# Reworking a Minibinder for Bacterial ATP Synthase Subunit Delta

The target is bacterial ATP synthase subunit delta, and the binder is a 94-residue minibinder.

Target sequence: MVQQLSSLRGSSAEALQVLGEQVDGDRYTLEEFAALADDLFRAAALLRSEPALRRAVTDVSTPAEAKSSLVHGLLDGKLGAPAVDLLAQAVGLRWVAARDLADAVEHLGVVAAVRSAGRRESVRLSDELFVVAQVVEENAELRIALSDPVRSTDDKRELLRGLLAQRALPATVALVEQALAGSFRSFHAAVSEYQKVAAATQGEGVALVRVARELTEAERTRLEQALSTQYGRPVHLNIEVDPSLLGGMRVEIGDDVIDGTVVSRLDDARRRLAG

Starting binder, the first baseline: HRYRSAAELKEDLLESIREQILKFIERLVAEVDDSSDPARTLRLMKLAIRLYFRYLASSGGGDFDEDELEELDDLSPEETRERFEAIRELAREE

Folding the sequences together gives this model.
């Protein structure tokens, strides 16, 4: 079972936080972030496919310099310097479990992919990931095609490229293709996690909002402001109209469902739509 | 590129799904011909049958019966091959 990135604990969480500085938004151009993301996804895949390598580079009894030298010896000239330098630093940190390194490297790849889209495209990226998750969930033929283990990842990637490459940001395509890696329990779970990472990386919250009927622009703005106030950060809304919803509004932010106090403030926007 | 709303993107994707699934099925059919492993070949055939059945149901507007899909999983290897060959012949005629 692939663990979600939010499950890293102890020294693994500390290591991930330290490594986050290597993907800070000011560090690279957009093109450099795109290349870094690709390299980090490849590195995570390598670590997952090579148990002996994974154990060797996370062994606490091995000097950090030896592990860093192994990373350079293996990957110099094969991945870009930013990715190799990040990995060389990472293997010198303490990881609770050997698998945590690959999970952290993938997470940092997701952050780099998000940053490669740029700040102007942050809302578009979030919307595109939301729509892809929605379309796959709603269309059994896509779920079957993407989840069946008999077809190769390359065939599934071709399907996704056919759907997305002329319609979506390159960062969206990269993230959606990474969702095929099998590091989460399902394609949908991976894309949902990437939505959360994208929001956090851009300093925004992301809310899935289900309503019985469309909100006006004014109501959407009021809801956005109310949630942003409650969470102390900008909140972007992905709104789904569900006519079967029995009264009110349901809001999910990350793992949270909005309580009655927030729902009552949001009811004013809904009542204006009804009026 | 201008920003495309979530709703506009969703409509674009939905319009494209049928074409992309058909291409995926066509690649599946071709891989059956190239496969030498009987167990893998049978699984490829079952996947092609399931996807083609859903592809047809999505164009007909009729209710999709989940029980029929589960019955496809119960097919014998010979029944699976017969269904697959029928699908292959129909795809050529289109």
């Amino acid at each position: 079972m692939v663990q979600q990135l939010s499950s890293l604990r102890g020294s693994s969480a500390e290591a991930l936080q330290v490594l986050g500085e290597q993907v800070d938004g000011d560090r690279y151009t957009l093109e450099e972030f795109a290349a870094l993301a690709d390299d980090l996804f490849r590195a995570a895949a390598l670590l997952r496919s090579e148990p002996a390598l994974r154990r060797a580079v996370t062994d606490v009894s091995t000097p950090a310099e030896a592990k860093s030298s192994l990373v350079h010896g293996l990957l110099d000239g094969k991945l870009g310097a930013p990715a190799v330098d990040l990995l060389a630093q990472a293997v010198g940190l303490r990881w609770v479990a050997a698998r945590d390194l690959a999970d952290a490297v993938e997470h940092l790849g997701v952050v780099a992919a998000v940053r490669s889209a740029g700040r102007r495209e942050s809302v578009r990226l979030s919307d595109e990931l939301f729509v892809v998750a929605q379309v796959v969930e709603e269309n059994a033929e896509l779920r079957i095609a993407l989840s069946d283990p008999v077809r190769s990842t390359d065939d599934k990637r071709e399907l996704l490229r056919g759907l997305l490459a002329q319609r979506a940001l390159p960062a969206t395509v990269a993230l959606v293709e990474q969702a095929l890696a099998g590091s989460f329990r399902s394609f949908h779970a991976a894309v949902s996690e990437y939505q959360k990472v994208a929001a956090a990386t851009q300093g925004e919250g992301v809310a899935l909002v289900r309503v019985a009927r469309e909100l006006t622009e004014a109501e959407r703005t009021r809801l956005e402001q109310a949630l942003s106030t409650q969470y102390g950060r900008p909140v972007h809304l992905n709104i789904e109209v569900d006519p079967s919803l029995l009264g009110g509004m349901r809001v999910e932010i990350g793992d949270d469902v909005i309580d009655g106090t927030v729902v009552s403030r949001l009811d004013d926007a809904r009542r204006r739509l009804a009026g | 590129h201008r920003y495309r709303s979530a709703a506009e993107l969703k409509e674009d994707l939905l319009e494209s799904i049928r074409e992309q699934i058909l291409k995926f099925i066509e690649r599946l059919v071709a891989e059956v011909d190239d496969s030498s492993d009987p167990a893998r070949t049978l699984r490829l055939m079952k996947l092609a049958i399931r996807l083609y059945f859903r592809y047809l149901a999505s164009s007909g507007g009729g209710d999709f019966d989940e029980d029929e899909l589960e019955e496809l999983d119960d097919l014998s290897p010979e029944e699976t091959r017969e269904r697959f060959e029928a699908i292959r012949e129909l795809a050529r005629e289109e």

Every structure and every change in binding described here was computed by a model judging predicted interfaces; none was measured.

## R27H and L28I

The variant carrying R27H and L28I, two substitutions in the binder's helix 1, scored about the same as the baseline, which was kept. R27 had rested against the target's E158 while sitting near R151, a residue of like charge. H27 made only slight contact with either. I28 stayed against R151, as L28 had. Histidine is smaller and mostly neutral, so a weaker hold near E158 may have been offset by less repulsion from R151.

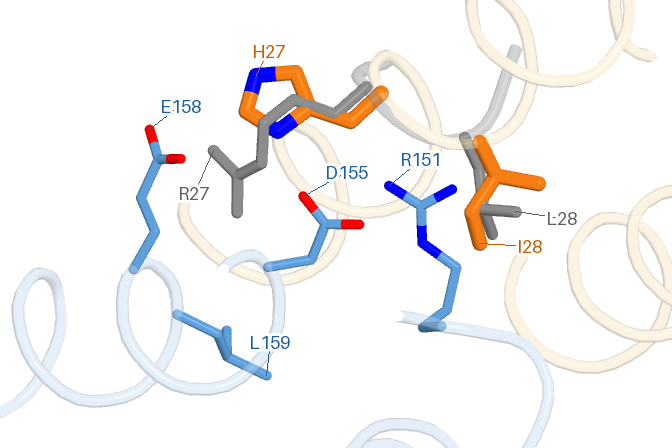
R27H and L28I on the binder, near target residues R151, D155, E158 and L159; the old side chains are gray, the new ones orange and the target's residues blue. These views use one predicted model apiece and draw its polar contacts as dashes; the text follows the consensus of the predictions, so the two can differ.

## Y3Q and I21R

With Y3Q in the N-terminal loop and I21R in helix 1, the variant was predicted to bind far more weakly, and the baseline stayed. Y3 had touched the target's R124 and hydrogen-bonded to D127, while I21 had lain against E141 and L142. The model could not place either new side chain with confidence, so there are no new contacts to compare. One likely problem is that I21R put a charged group where a greasy one had met L142, but the pair was never separated.

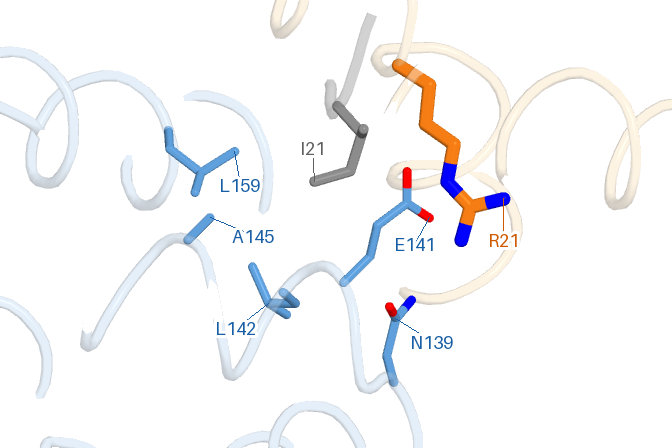
I21R on the binder, with target residues N139, E141, L142, A145 and L159.

## K10V and R54Y

K10V in helix 1 and R54Y in helix 2 gave a variant far inferior by the score, so the baseline was unchanged. K10 had formed a salt bridge with the target's E138 and touched V131 and Q134. R54 had covered A140, E141 and I144. Again, neither replacement was placed reliably. Valine cannot pair with E138, which may account for part of the loss; the contacts don't show how much R54Y contributed.

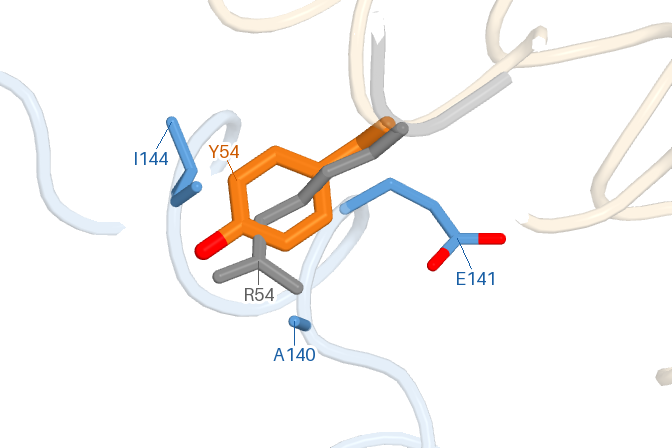
R54Y on the binder, facing target residues A140, E141 and I144.

## L9Y and F24Y

The variant with L9Y and F24Y, both in helix 1, was predicted to bind far more tightly and became the new baseline. Y9 kept L9's contacts with the target's E128, V131 and R167, and its side chain added a hydrogen bond to the backbone of R167. Y24 kept all of F24's neighbors: A145, R151, D155 and L159. Tyrosine is both aromatic and polar, which probably suits surfaces that mix greasy and charged residues. Since the two arrived together, neither can claim the gain alone.

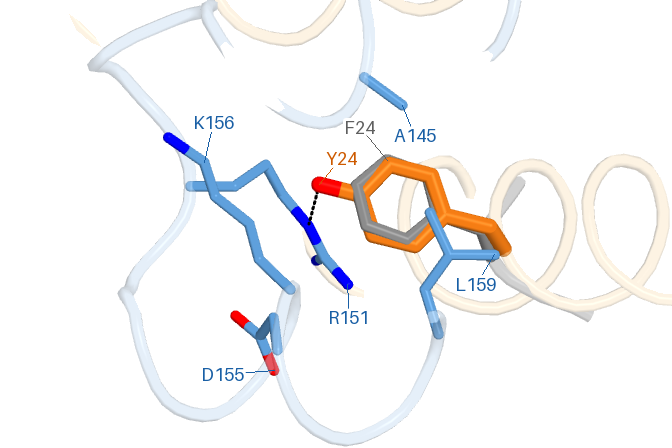
F24Y on the binder, among target residues A145, R151, D155, K156 and L159.

## Y3N and Q20E

Y3N in the loop and Q20E in helix 1 left the modelled interface essentially level with the baseline, which was retained. In the current baseline Y3 touched the target's R167, and N3 had no lasting contact. E20 still met G162 but lost L163. Meanwhile the binder's R4 gained a salt bridge with the target's E128, although it also came near the like-charged R124. That new charge pair may have made up for the lost contacts.

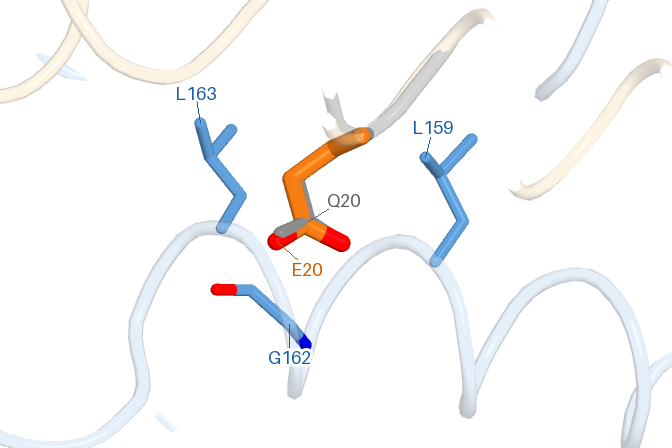
Q20E on the binder, beside target residues L159, G162 and L163.

## A6P and L28I

A6P, near the start of helix 1, and L28I, further along it, produced a variant that was neither clearly superior nor clearly inferior by the score. The baseline remained. P6 touched the target's D127 just as A6 had, and I28 held L28's place against R151. Elsewhere, L13 lost L163 and L47 lost V150, while R4 gained a hydrogen bond to the backbone of R167. Proline often disrupts helices but is usually tolerated in their first turn, which may be why it did little harm here.

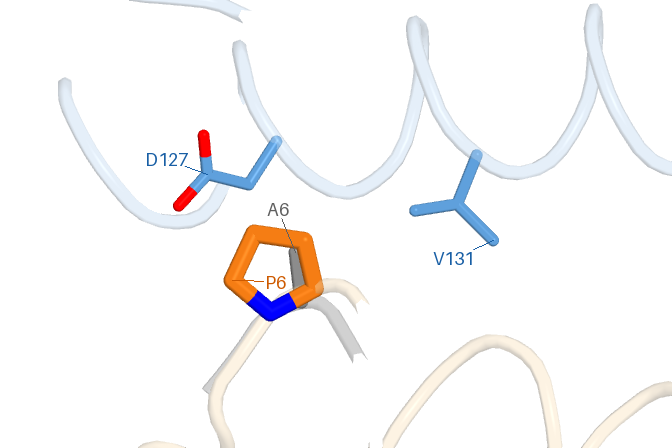
A6P on the binder, near target residues D127 and V131.

## A6E and Y24W

When A6E and Y24W were introduced together in helix 1, the modelled interface deteriorated badly, and the baseline stood. E6 touched the target's D127, F130 and V131 and hydrogen-bonded to N238, but it brought a negative charge close to D127. W24 kept every contact of Y24 and added K156. Nearby, R27 lost E158 and I21 lost L142. Repulsion between E6 and D127 is one plausible cost; the extra contacts of W24 evidently did not rescue the pair.

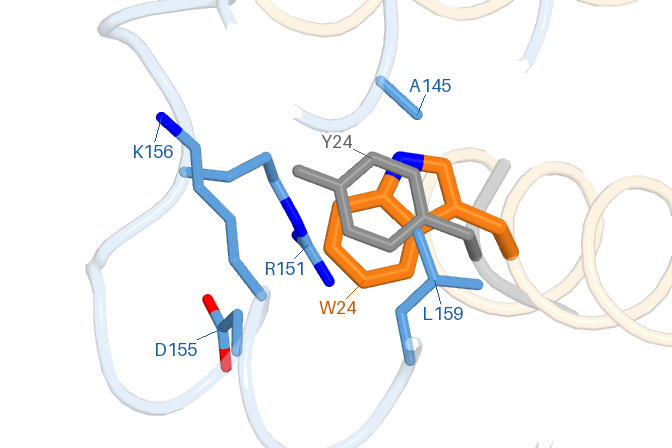
Y24W on the binder, with target residues A145, R151, D155, K156 and L159.

## D12I and E31K

D12I and E31K, at either end of helix 1, made a variant predicted to bind more weakly, so the baseline was kept. D12 had formed a salt bridge with the target's R167, which I12 only grazed. E31 had paired with R151 while lying near the like-charged D155; K31 paired with D155 instead. Because position 31 exchanged one salt bridge for another, the unreplaced one at position 12 is the likelier loss, though the two were not tested apart.

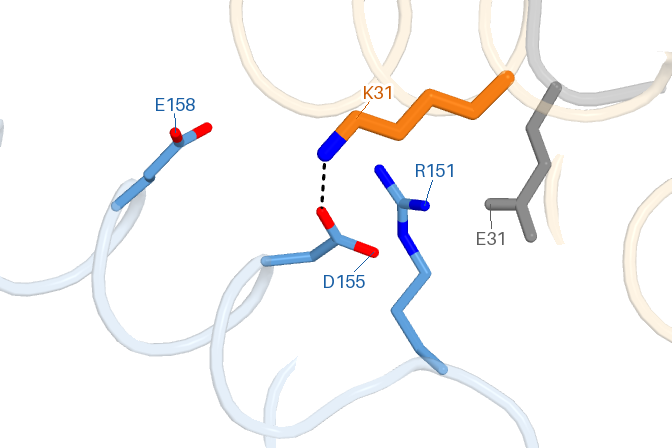
E31K on the binder, between target residues R151, D155 and E158.

## Y9W and K10E

Y9W and K10E, side by side in helix 1, gave a variant inferior to the baseline, which did not change. W9 kept the hydrogen bond to the backbone of the target's R167 and reached more residues, adding V132, L164 and A168. E10 touched V131 and V135, but where K10 had paired with E138, E10 faced it with the same charge. That reversal is a reasonable suspect, and the larger surface of W9 did not compensate for whatever was lost.

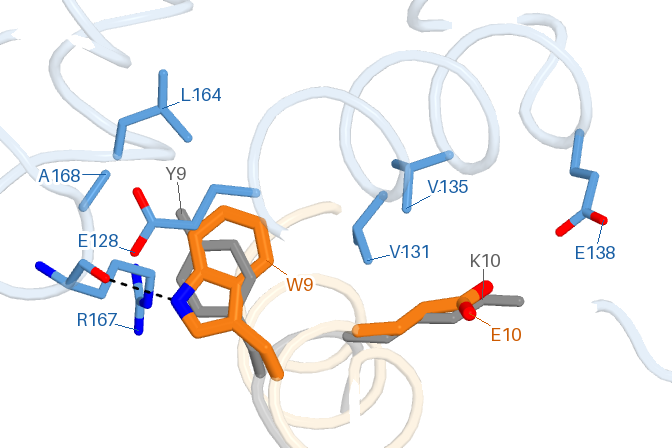
Y9W and K10E on the binder, with target residues E128, V131, V135, E138, L164, R167 and A168.

## Y3L and L28K

For Y3L in the loop with L28K in helix 1, the predicted binding was far weaker, and the baseline held. L3 lost the contact with the target's R167. K28 formed salt bridges with D148 and D155 but sat close to R151, which L28 had covered. The binder's R40 also lost its hydrogen bond to the backbone of V150. Y3N had given up the same contact without a drop, so suspicion falls on L28K, perhaps through repulsion from R151.

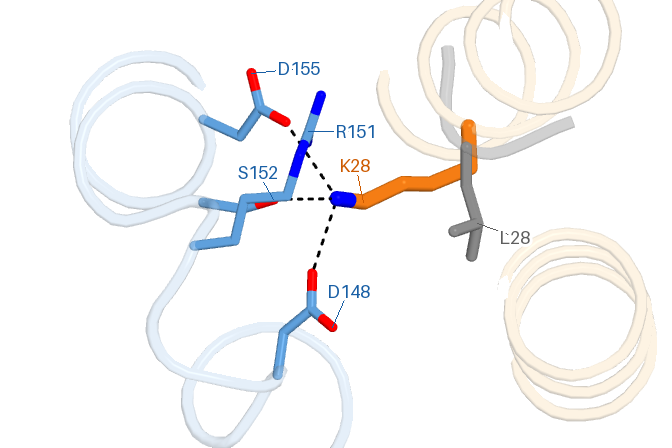
L28K on the binder, near target residues D148, R151, S152 and D155.

## R2V and L44V

R2V in the loop and L44V in helix 2 yielded a variant with a poorer modelled interface than the baseline, which was carried on. R2 had formed a salt bridge with the target's E121, and V2 touched nothing consistently. V44 made only faint contact with V150, where L44 had rested firmly. Both new side chains are smaller, and R2V also removes a charge, so each probably gave something away.

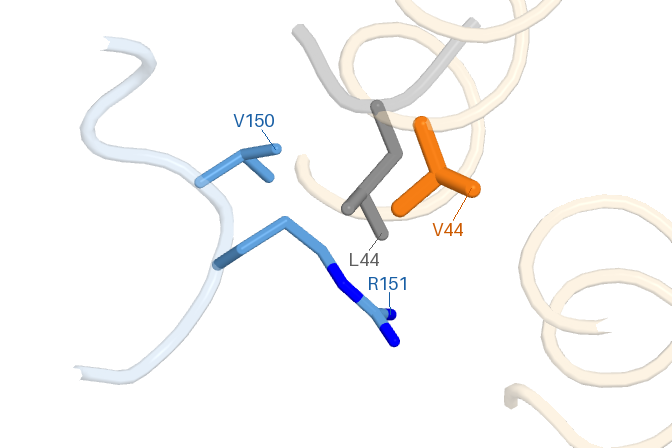
L44V on the binder, facing target residues V150 and R151.

## S16E and I21W

S16E and I21W, both in helix 1, made a variant that was far inferior by the score, leaving the baseline in place. E16 gained a salt bridge with the target's R167 and contact with L163. W21 stayed against E141 and L142, as I21 had. Their neighbors fared worse: I17 lost V135 and N139, and Y24 lost D155. The bulk of tryptophan may have pushed these residues aside, at a cost the new salt bridge did not cover.

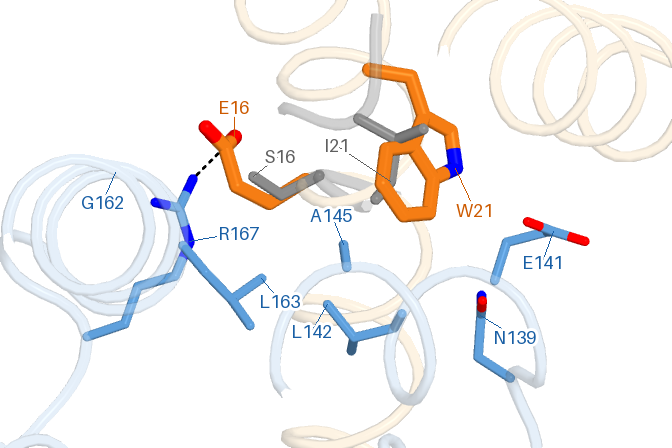
I21W and S16E on the binder, among target residues N139, E141, L142, A145, G162, L163 and R167.

## L13V and S16I

L13V with S16I in helix 1 came out about even with the baseline, and no change was carried forward. V13 kept the target's V135 but lost L163. I16 settled against L163 and R167, which S16 had only brushed. I17 also moved from V135 to L163. Greasy contact lost at one position seems to have been regained at others, which would fit the flat result.

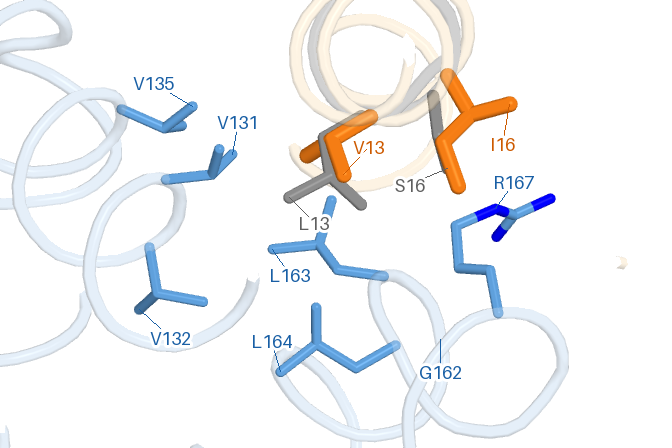
L13V and S16I on the binder, with target residues V131, V132, V135, G162, L163, L164 and R167.

## L14M and I17L

The variant with L14M and I17L in helix 1 was predicted to bind more tightly, and it became the new baseline. M14 lay firmly against the target's V135 and N139, which L14 had scarcely met. L17 kept N139 and L142 and exchanged V135 for L163. S16 also gained a hydrogen bond to the backbone of L163. Methionine's long, flexible side chain may fill this groove better, but the credit belongs to the pair.

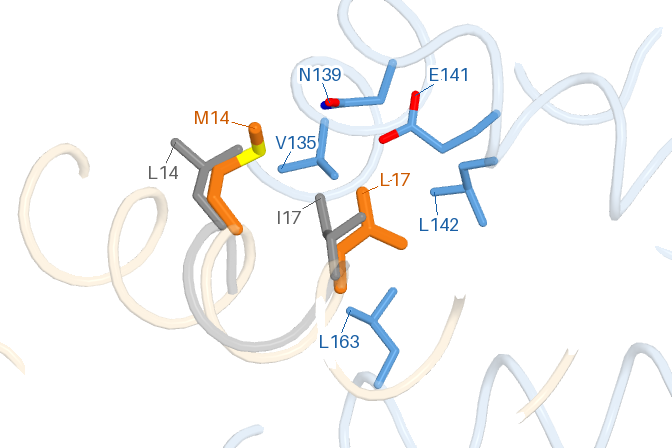
I17L and L14M on the binder, near target residues V135, N139, E141, L142 and L163.

## H1S and R54H

H1S in the loop and R54H in helix 2 left the score about where it was, so the baseline was final. S1 touched the target's R124 only lightly, as H1 had. H54 kept all three of R54's partners, A140, E141 and I144. Preserving those contacts probably explains why little changed.

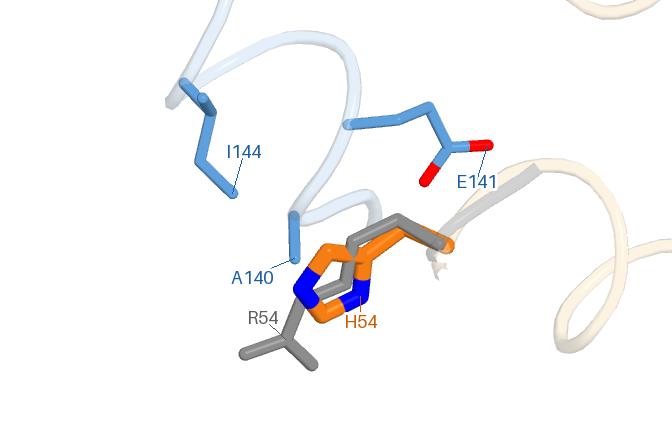
R54H on the binder, against target residues A140, E141 and I144.

## The final design

The best design carries L9Y, F24Y, L14M and I17L, and is predicted to bind far more tightly than the starting one.

Final binder sequence: HRYRSAAEYKEDLMESLREQILKYIERLVAEVDDSSDPARTLRLMKLAIRLYFRYLASSGGGDFDEDELEELDDLSPEETRERFEAIRELAREE

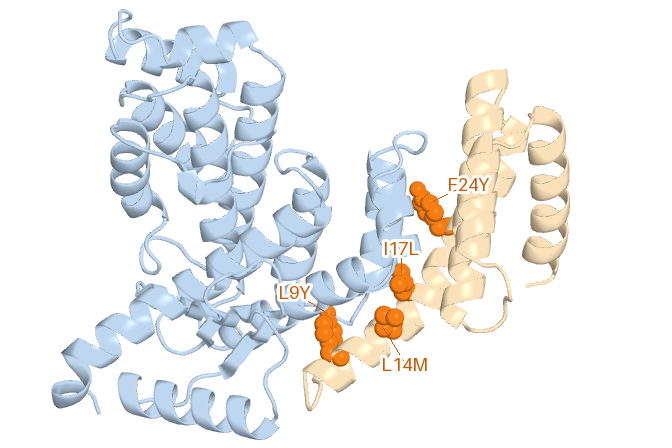
The whole complex, with the target in pale blue, the binder in pale orange and the four changed side chains as orange spheres.

## What this target wants from a binder

The predictions favor a helix 1 that offers the target a greasy face edged with well-placed polar and charged groups. Along its middle, L13, M14, L17 and I21 meet V135, N139, L142 and L163. Medium-sized, flexible, uncharged side chains look best there. Both the charge of I21R and the bulk of I21W appeared in much weaker variants, though always with a partner.

Positions 9 and 24 favor tyrosine, which combines an aromatic ring with a polar group. Tryptophan made more contacts at both, yet neither variant containing it did well.

Charge should complement the target: K10 faces E138, D12 faces R167, E31 faces R151 and R2 faces E121. Variants that removed or reversed the charge at any of these positions scored worse, but each also carried a second substitution. A new salt bridge was no guarantee either, as S16E and L28K showed. Position 28 accepted isoleucine twice, so a greasy residue beside R151 seems the safer choice.

In helix 2, L44 is best left large enough to cover V150, and position 54 tolerated histidine but not, in its one pairing, tyrosine. The loop's Y3 looks dispensable, since Y3N cost nothing overall. The contacts of L47 and L51 were never tested by substitution, so their importance remains open.